Mutating a nanobody against a PqqD family protein

The target was a PqqD family protein from Propionibacteriaceae.

Target sequence: MPDRYEVEELRDHYYIIRGREDGDLAETRVFVDPAVLADLRIEGVSAPDVVTTTIDYLLERQRIDDLPTQVDIEDVAAAYDDFAEHLRTRLGPAQG

Starting nanobody, numbered sequentially along the chain: EVKLVESGGGLVQPGGSLRLSCAASGFTVSDYAMGWYRQTPGKQRDLVADILKHGLLIYGDSVKGRFTISRDNTKNTVYLQMNSLKPEDTAVYYCAAESSFSRSKTYWGQGTQVTVSS

A model of the two together, with the target as the first chain:
């Protein structure tokens, strides 16, 4: 299911996720603010890994074609109490 | 109750300018990603411009350099300044307050018609 989306990196910490659900293309724009990552204590990881981990997290909760047109990791962290720990568990410091 | 009211559309000659307004009530515009979309009959709504909560501006390729989105928090209003208008800009323009959680929960205004014609 989520393995059918692509990630395109743009400038200014901005990414586009393109995926299909039942043949329909859905695009979601993702903003990953480095200051927010620092506040969440996410260290030693690449922004693309944060993007894919965040999208996979959301896809456990909703379909890819229902994701918001844009995702800001600050909003996700504010909405889901376990999101920061999810990122830390998946990405770092256990990455090292 | 969330409400978005667009205004400022109309008929304009090629090369002309219009300014669209989107007055919001029931929420604070700076708490949302706010966008302008446009639609012609039989097609999906296309992104024209977005202003993200933290101020990043995003434009559709066909309007870059001609259109400017802005936000006035004291009036709880988002604007679209459209310059150098072309016939292909003819469409219904919609304001959107974009949900942080589900695109099916995005709030839309009623739309305002922009017609660029001699």
């Amino acid at each position: 299911m989520p393995d059918r989306y692509e990630v395109e990196e743009l400038r200014d910490h901005y990414y586009i996720i393109r995926g299909r659900e039942d043949g329909d293309l859905a695009e979601t724009r993702v903003f990953v603010d480095p200051a927010v990552l620092a506040d969440l204590r996410i260290e030693g990881v690449s922004a693309p890994d944060v993007v894919t981990t965040t999208i996979d997290y959301l896809l456990e909760r909703q379909r890819i074609d229902d994701l918001p047109t844009q995702v800001d990791i600050e909003d996700v962290a504010a909405a889901y109490d376990d999101f920061a720990e999810h990122l830390r568990t998946r990405l770092g410091p256990a990455q090292g | 109750e969330v409400k978005l009211v667009e205004s400022g559309g109309g008929l304009v000659q090629p090369g002309g300018s219009l300014r669209l307004s989107c007055a919001a009530s029931g929420f604070t515009v700076s708490d949302y990603a706010m966008g302008w979309y446009r639609q012609t009959p039989g097609k999906q709504r296309d992104l024209v411009a977005d202003i993200l909560k933290h101020g990043l501006l995003i434009y559709g390729d066909s309007v870059k350099g001609r259109f400017t989105i802005s936000r006035d928090n004291t009036k709880n209003t988002v604007y679209l300044q459209m310059n150098s208008l072309k016939p292909e800009d003819t469409a219904v323009y919609y304001c959107a307050a974009e949900s942080s959680f589900s695109r099916s929960k995005t709030y839309w205004g009623q739309g305002t018609q922009v017609t660029v014609s001699s």

All structures and outcomes here were predicted by computer, and none was tested experimentally.

Trial 1. S99Y and F101S exchanged small and aromatic side chains in the binder's CDR3 loop. The old contacts were unknown, because the starting design could not be placed reliably on the target. The bottom line was essentially unaffected predicted binding. Both new residues lay against target D75, but neither was kept.

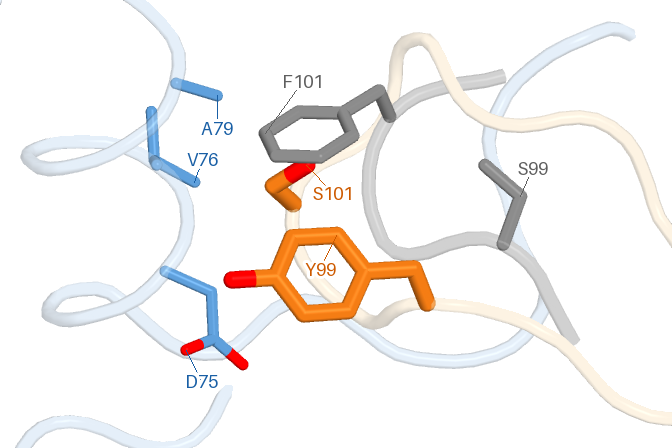
S99Y and F101S near target D75, V76 and A79, with the old binder overlaid on the new pose, old side chains gray, new ones orange and target residues blue. Each close-up shows one of several predicted models, with close polar atoms joined by dashes; only those that persist from model to model count as bonds in the text.

Trial 2. K53Y and I58F in CDR2, with R103Y in CDR3, put aromatic rings at positions with no established contacts. Probably, they left the binder holding the target less tightly, and they were dropped. No dependable pose emerged, and no single mutation could be blamed.

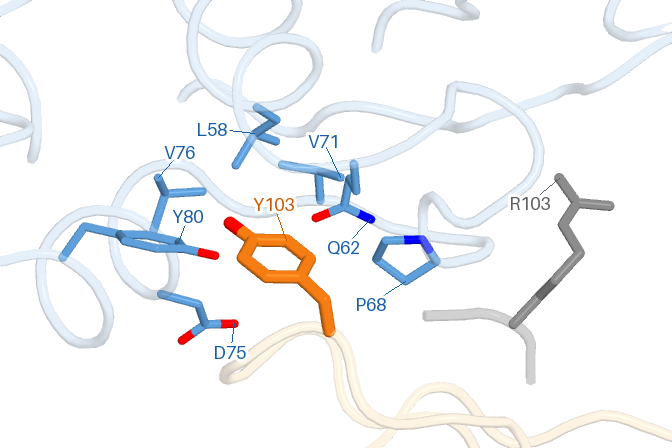
R103Y near target Q62, P68, V76 and Y80, with the old binder overlaid.

Trial 3. S100G and S102P replaced two CDR3 serines whose partners were unknown. What they produced was roughly unaltered predicted binding, so the starting design stayed. G100 grazed target P68 and P102 rested on target Y80, to no evident benefit.

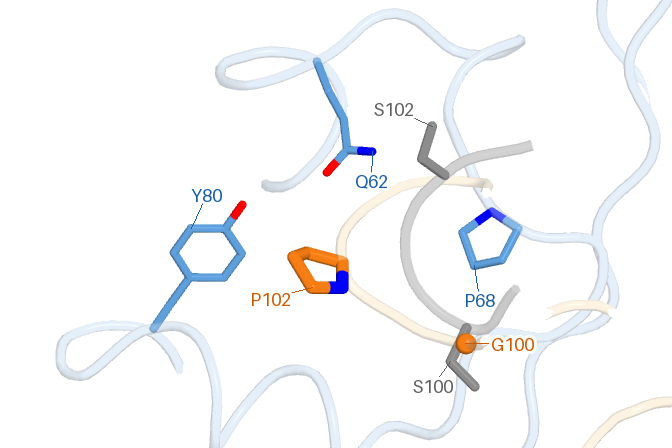
S100G and S102P near target Q62, P68 and Y80, with the old binder overlaid.

Trial 4. K53Y alone replaced the CDR2 lysine, whose contacts were still undefined. In this variant, predicted recognition of the target was poorer than in the running best, and K53 stayed. The pose remained uncertain, but losing a positive charge may have been costly against this acidic target.

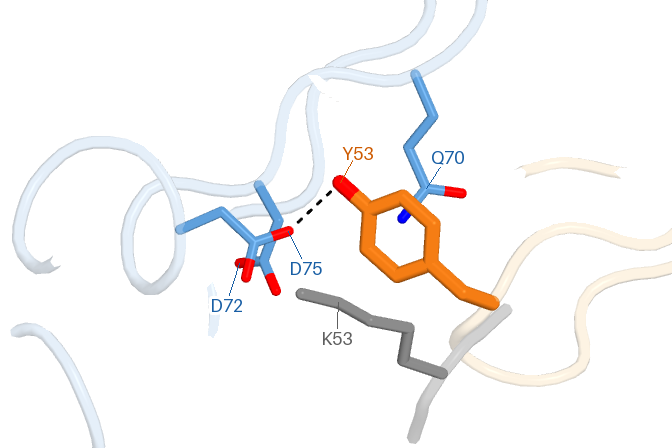
K53Y near target Q70, D72 and D75.

Trial 5. S100T added a methyl group to a CDR3 serine with no known partner. With it applied, binding was expected to persist about unchanged. The binder still lacked a reliable placement, and the mutation was set aside.

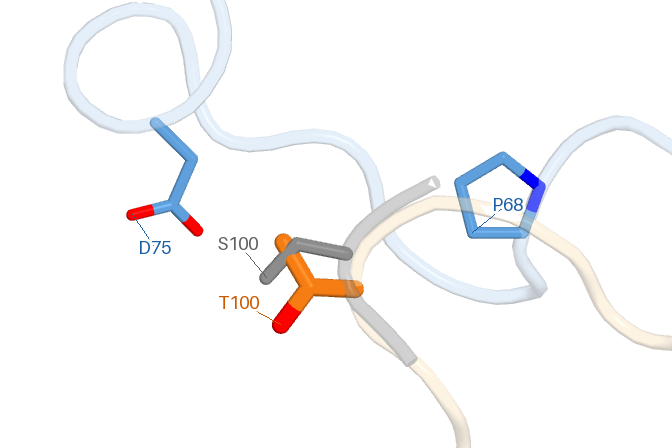
S100T near target P68 and D75.

Trial 6. F101I replaced a CDR3 aromatic ring, its contacts unresolved, with a branched aliphatic side chain. The bottom line was improved predicted binding, and this became the running best. I101 nestled against target V76, A79 and Y80, while its backbone hydrogen-bonded to target Q62. That hydrophobic patch probably accommodated isoleucine more readily than the bulkier ring.

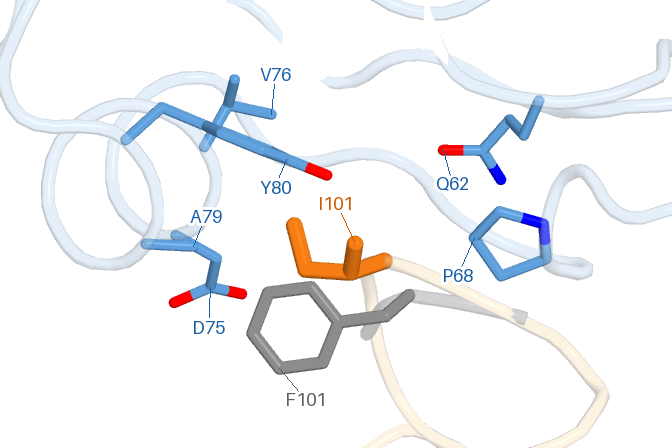
F101I near target Q62, V76, A79 and Y80.

Trial 7. D50H and H54N changed CDR2. D50 had only brushed target T69, whereas H54 had leaned on target Y14 and F31 and hydrogen-bonded to target D72 and, through its backbone, Y14. Probably, the pair left predicted binding about as tight, and it was not kept. H50 met target T69, and N54 hydrogen-bonded to target Y14. Binder E98 gained a hydrogen bond to the target T69 backbone, perhaps offsetting packing lost by binder L52, L56 and I58.

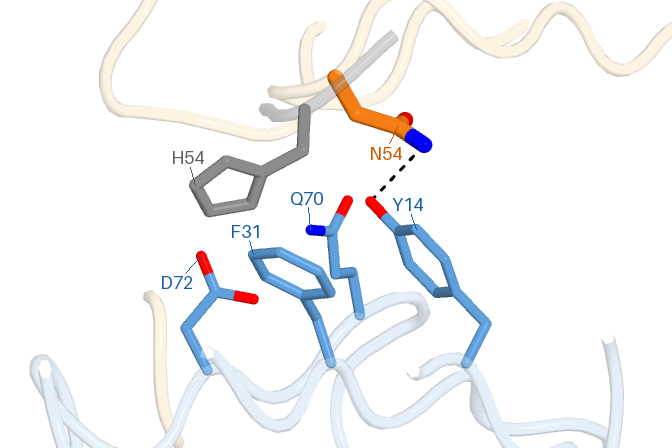
H54N near target Y14, F31, Q70 and D72.

Trial 8. L57E put a negative charge at a CDR2 position with no lasting target contact. What it produced was essentially unaltered predicted binding, and L57 stayed. The glutamate found no partner either, which likely explained the indifference.

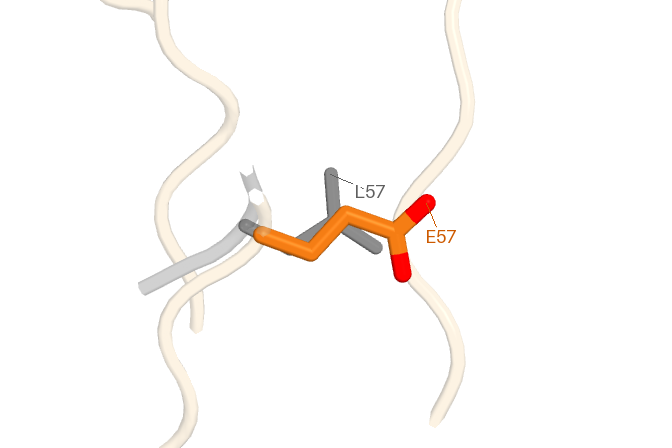
L57E, with no target residue close enough to draw.

Trial 9. K105E reversed the charge of a CDR3 residue with no lasting target contact. In this variant, predicted recognition improved over the running best, and the mutation was carried forward. E105 also stayed clear of the target, so the contacts did not explain the gain.

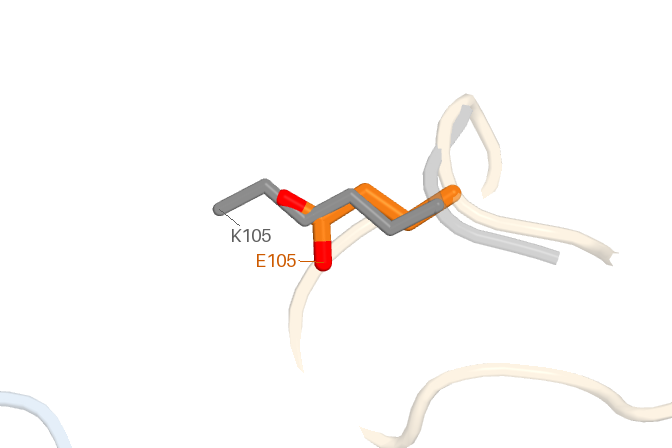
K105E, with no target residue close enough to draw.

Trial 10. L56V and I58F in CDR2 came with S99G in CDR3. L56 had touched target Y14 and R29, I58 had touched the same arginine, and S99 had skimmed target P68 and Q70. With these applied, binding was expected to strengthen, and all three were kept. F58 spread across target R11, Y14 and R29, V56 retained target Y14, and G99 stayed marginal. Binder D50 gained a salt bridge to target R29, and framework Y37 a hydrogen bond to target T69, although binder L52, K53 and H54 lost some contacts. The broad ring may have suited the flat tyrosine and arginine groups, but its contribution was not isolated.

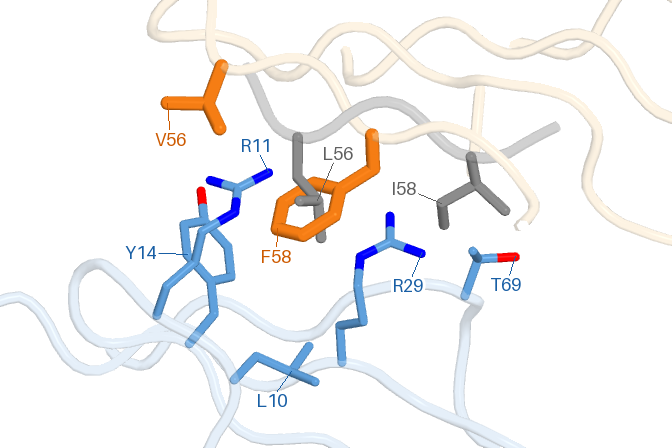
L56V and I58F near target R11, Y14 and R29.

Trial 11. E98L removed the charge from a CDR3 residue lying against target T69. The bottom line was far poorer predicted binding, so E98 stayed. L98 still touched that threonine, but binder Y37 lost its hydrogen bond to it, and binder F58 left target Y14. Extra packing by binder I101 did not compensate. This polar spot probably suited glutamate better than leucine.

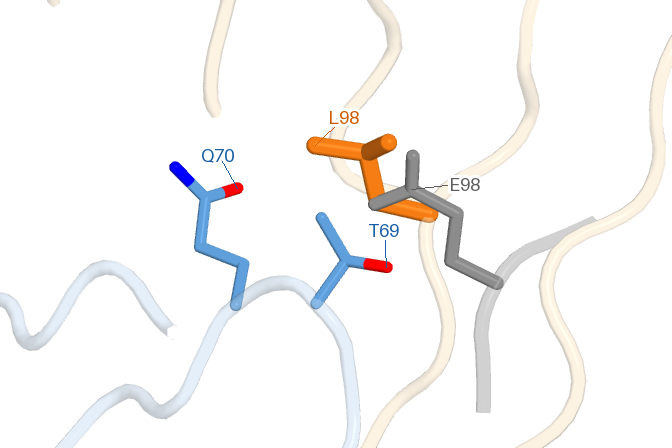
E98L near target T69 and Q70.

Trial 12. V56I enlarged the CDR2 residue resting on target Y14. Probably, it left the binder holding on about as tightly, and V56 stayed. I56 touched target F31 instead, apparently an even trade of aromatic partners.

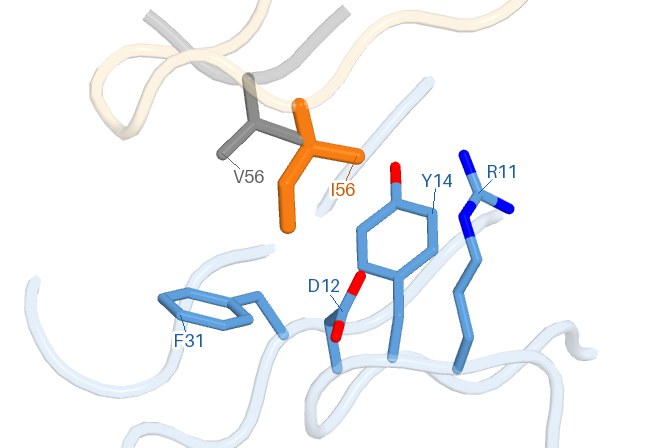
V56I near target R11, D12, Y14 and F31.

Trial 13. S104K lengthened and charged a CDR3 residue whose backbone had hydrogen-bonded to target D66. What it produced was much weaker predicted binding, and it was discarded. K104 reached target Q62 and P68, but the D66 bond vanished, as did the hydrogen bonds from binder I101 and Y37. The long side chain may have pushed the loop out of position.

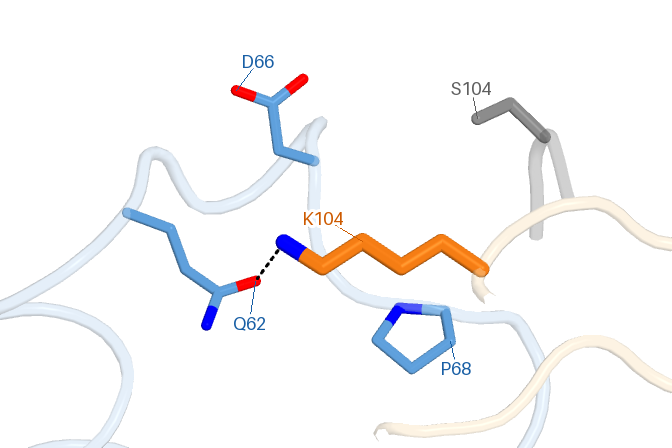
S104K near target Q62, D66 and P68, with the old binder overlaid.

Trial 14. D50P replaced the CDR2 aspartate paired with target R29. In this variant, predicted recognition was far poorer than in the running best, so D50 stayed. The binder could no longer be placed reliably. Proline cannot form that salt bridge and may also have distorted the backbone. Histidine had been tolerated here alongside H54N, but before the bridge appeared.

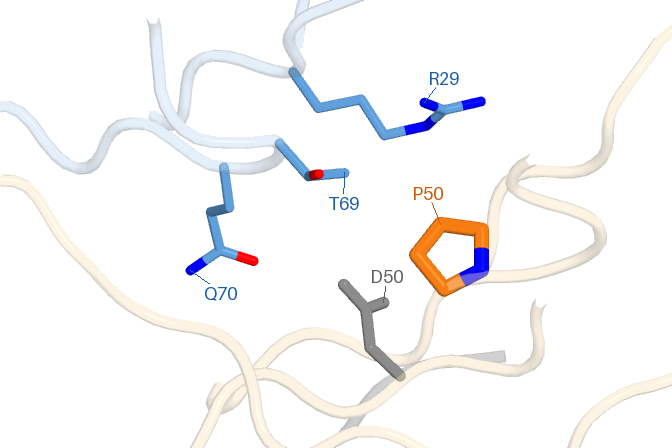
D50P near target R29, T69 and Q70.

Trial 15. F58Y in CDR2 came with G99K and S102M in CDR3. F58 had covered target R11, Y14 and R29, G99 had grazed target P68 and Q70, and S102 had hydrogen-bonded to target D66. With these applied, binding was expected to weaken sharply, and none was kept. Y58 traded target R11 for L10, K99 found no stable partner, and M102 made only glancing contacts. Losing the serine's hydrogen bond was a plausible cause, though the three effects could not be separated.

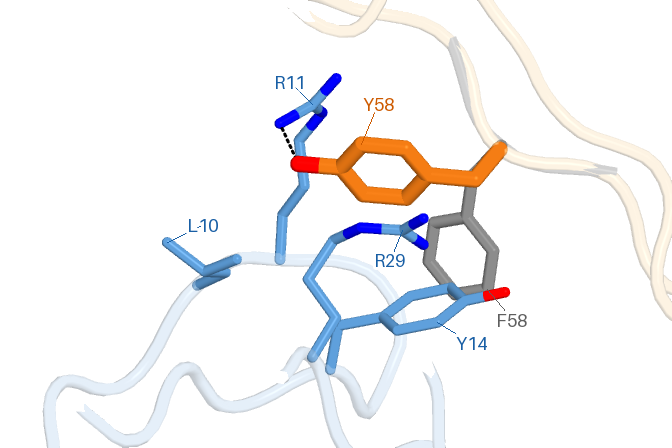
F58Y near target L10, R11, Y14 and R29, with the old binder overlaid.

Trial 16. R103M replaced a CDR3 arginine that had lain against target D66 and P68, hydrogen-bonding to target T69 and the backbones of target D66 and L67. The bottom line was much poorer predicted binding, and R103 stayed. M103 made no lasting contact, and the pose shifted, with binder Y37 switching from target T69 to R29. Methionine lacks arginine's side-chain hydrogen-bond donors, which probably anchored the loop.

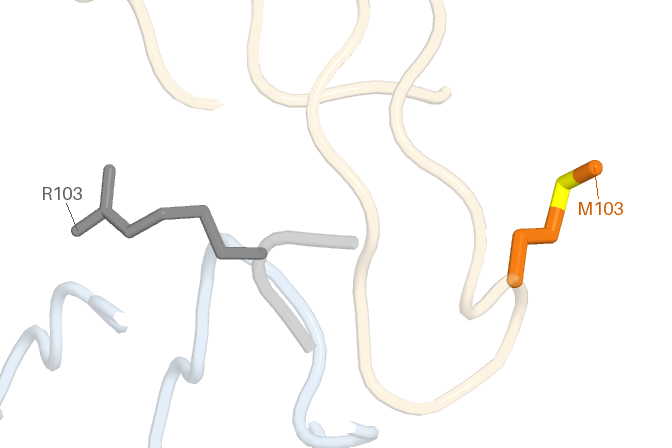
R103M with the old binder overlaid and no target residue close enough to draw.

Trial 17. L52T changed a CDR2 residue touching target Y14 and Q70, and I101L reshaped the CDR3 residue on target V76, A79 and Y80. Probably, the pair left predicted binding tighter, and both were kept. T52 only skimmed target Y14, R29 and Q70. L101 preserved the backbone bond to target Q62 and sat against target D75, V76 and A79. Leucine may have fitted that helix better, or threonine may have eased crowding, but neither was tested alone.

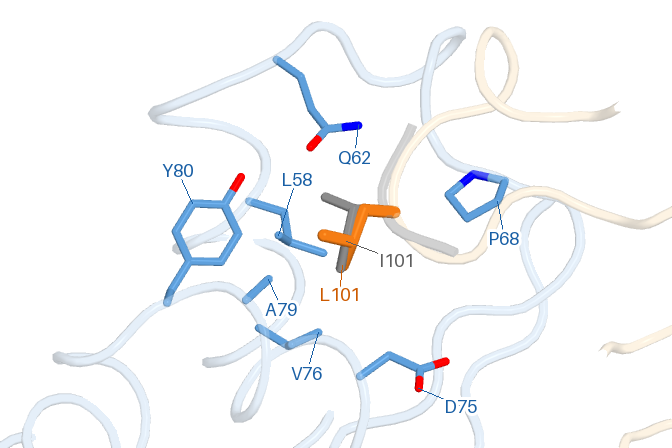
I101L near target Q62, D75, V76, A79 and Y80.

The best design overall came from trial 17 and was predicted to bind far better than the start, with a confidently modelled interface. It carried L52T, L56V, I58F, S99G, F101L and K105E.

Final sequence: EVKLVESGGGLVQPGGSLRLSCAASGFTVSDYAMGWYRQTPGKQRDLVADITKHGVLFYGDSVKGRFTISRDNTKNTVYLQMNSLKPEDTAVYYCAAEGSLSRSETYWGQGTQVTVSS

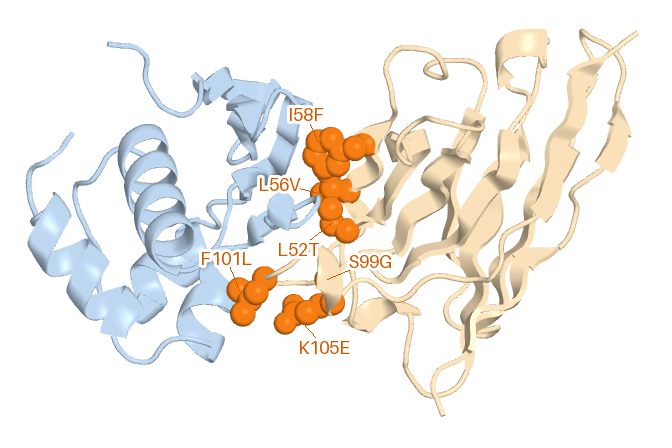
The final complex, with the target pale blue, the binder pale orange and side chains that differ from the start as orange spheres.

In the binder's CDR3, the predictions favored an aliphatic residue at 101 against the target helix bearing V76 and A79. Beside it, they favored hydrogen bonds from S102 and R103 to target D66 and L67, a small serine at 104, and glutamate at 98 against target T69, which framework Y37 also engaged.

In CDR2, they favored complementary charges, with D50 facing target R29 and K53 facing target D75. The best design also placed phenylalanine at 58 across target R11, Y14 and R29, while position 56 accepted valine or isoleucine and position 57 tolerated a charge.

The predictions argued against proline at binder position 50, tyrosine at 53, lysine at 104, and hydrophobic replacements for E98 or R103. Overall, they favored aliphatic packing on the target helix, with the neighbouring hydrogen bonds and salt bridges left intact.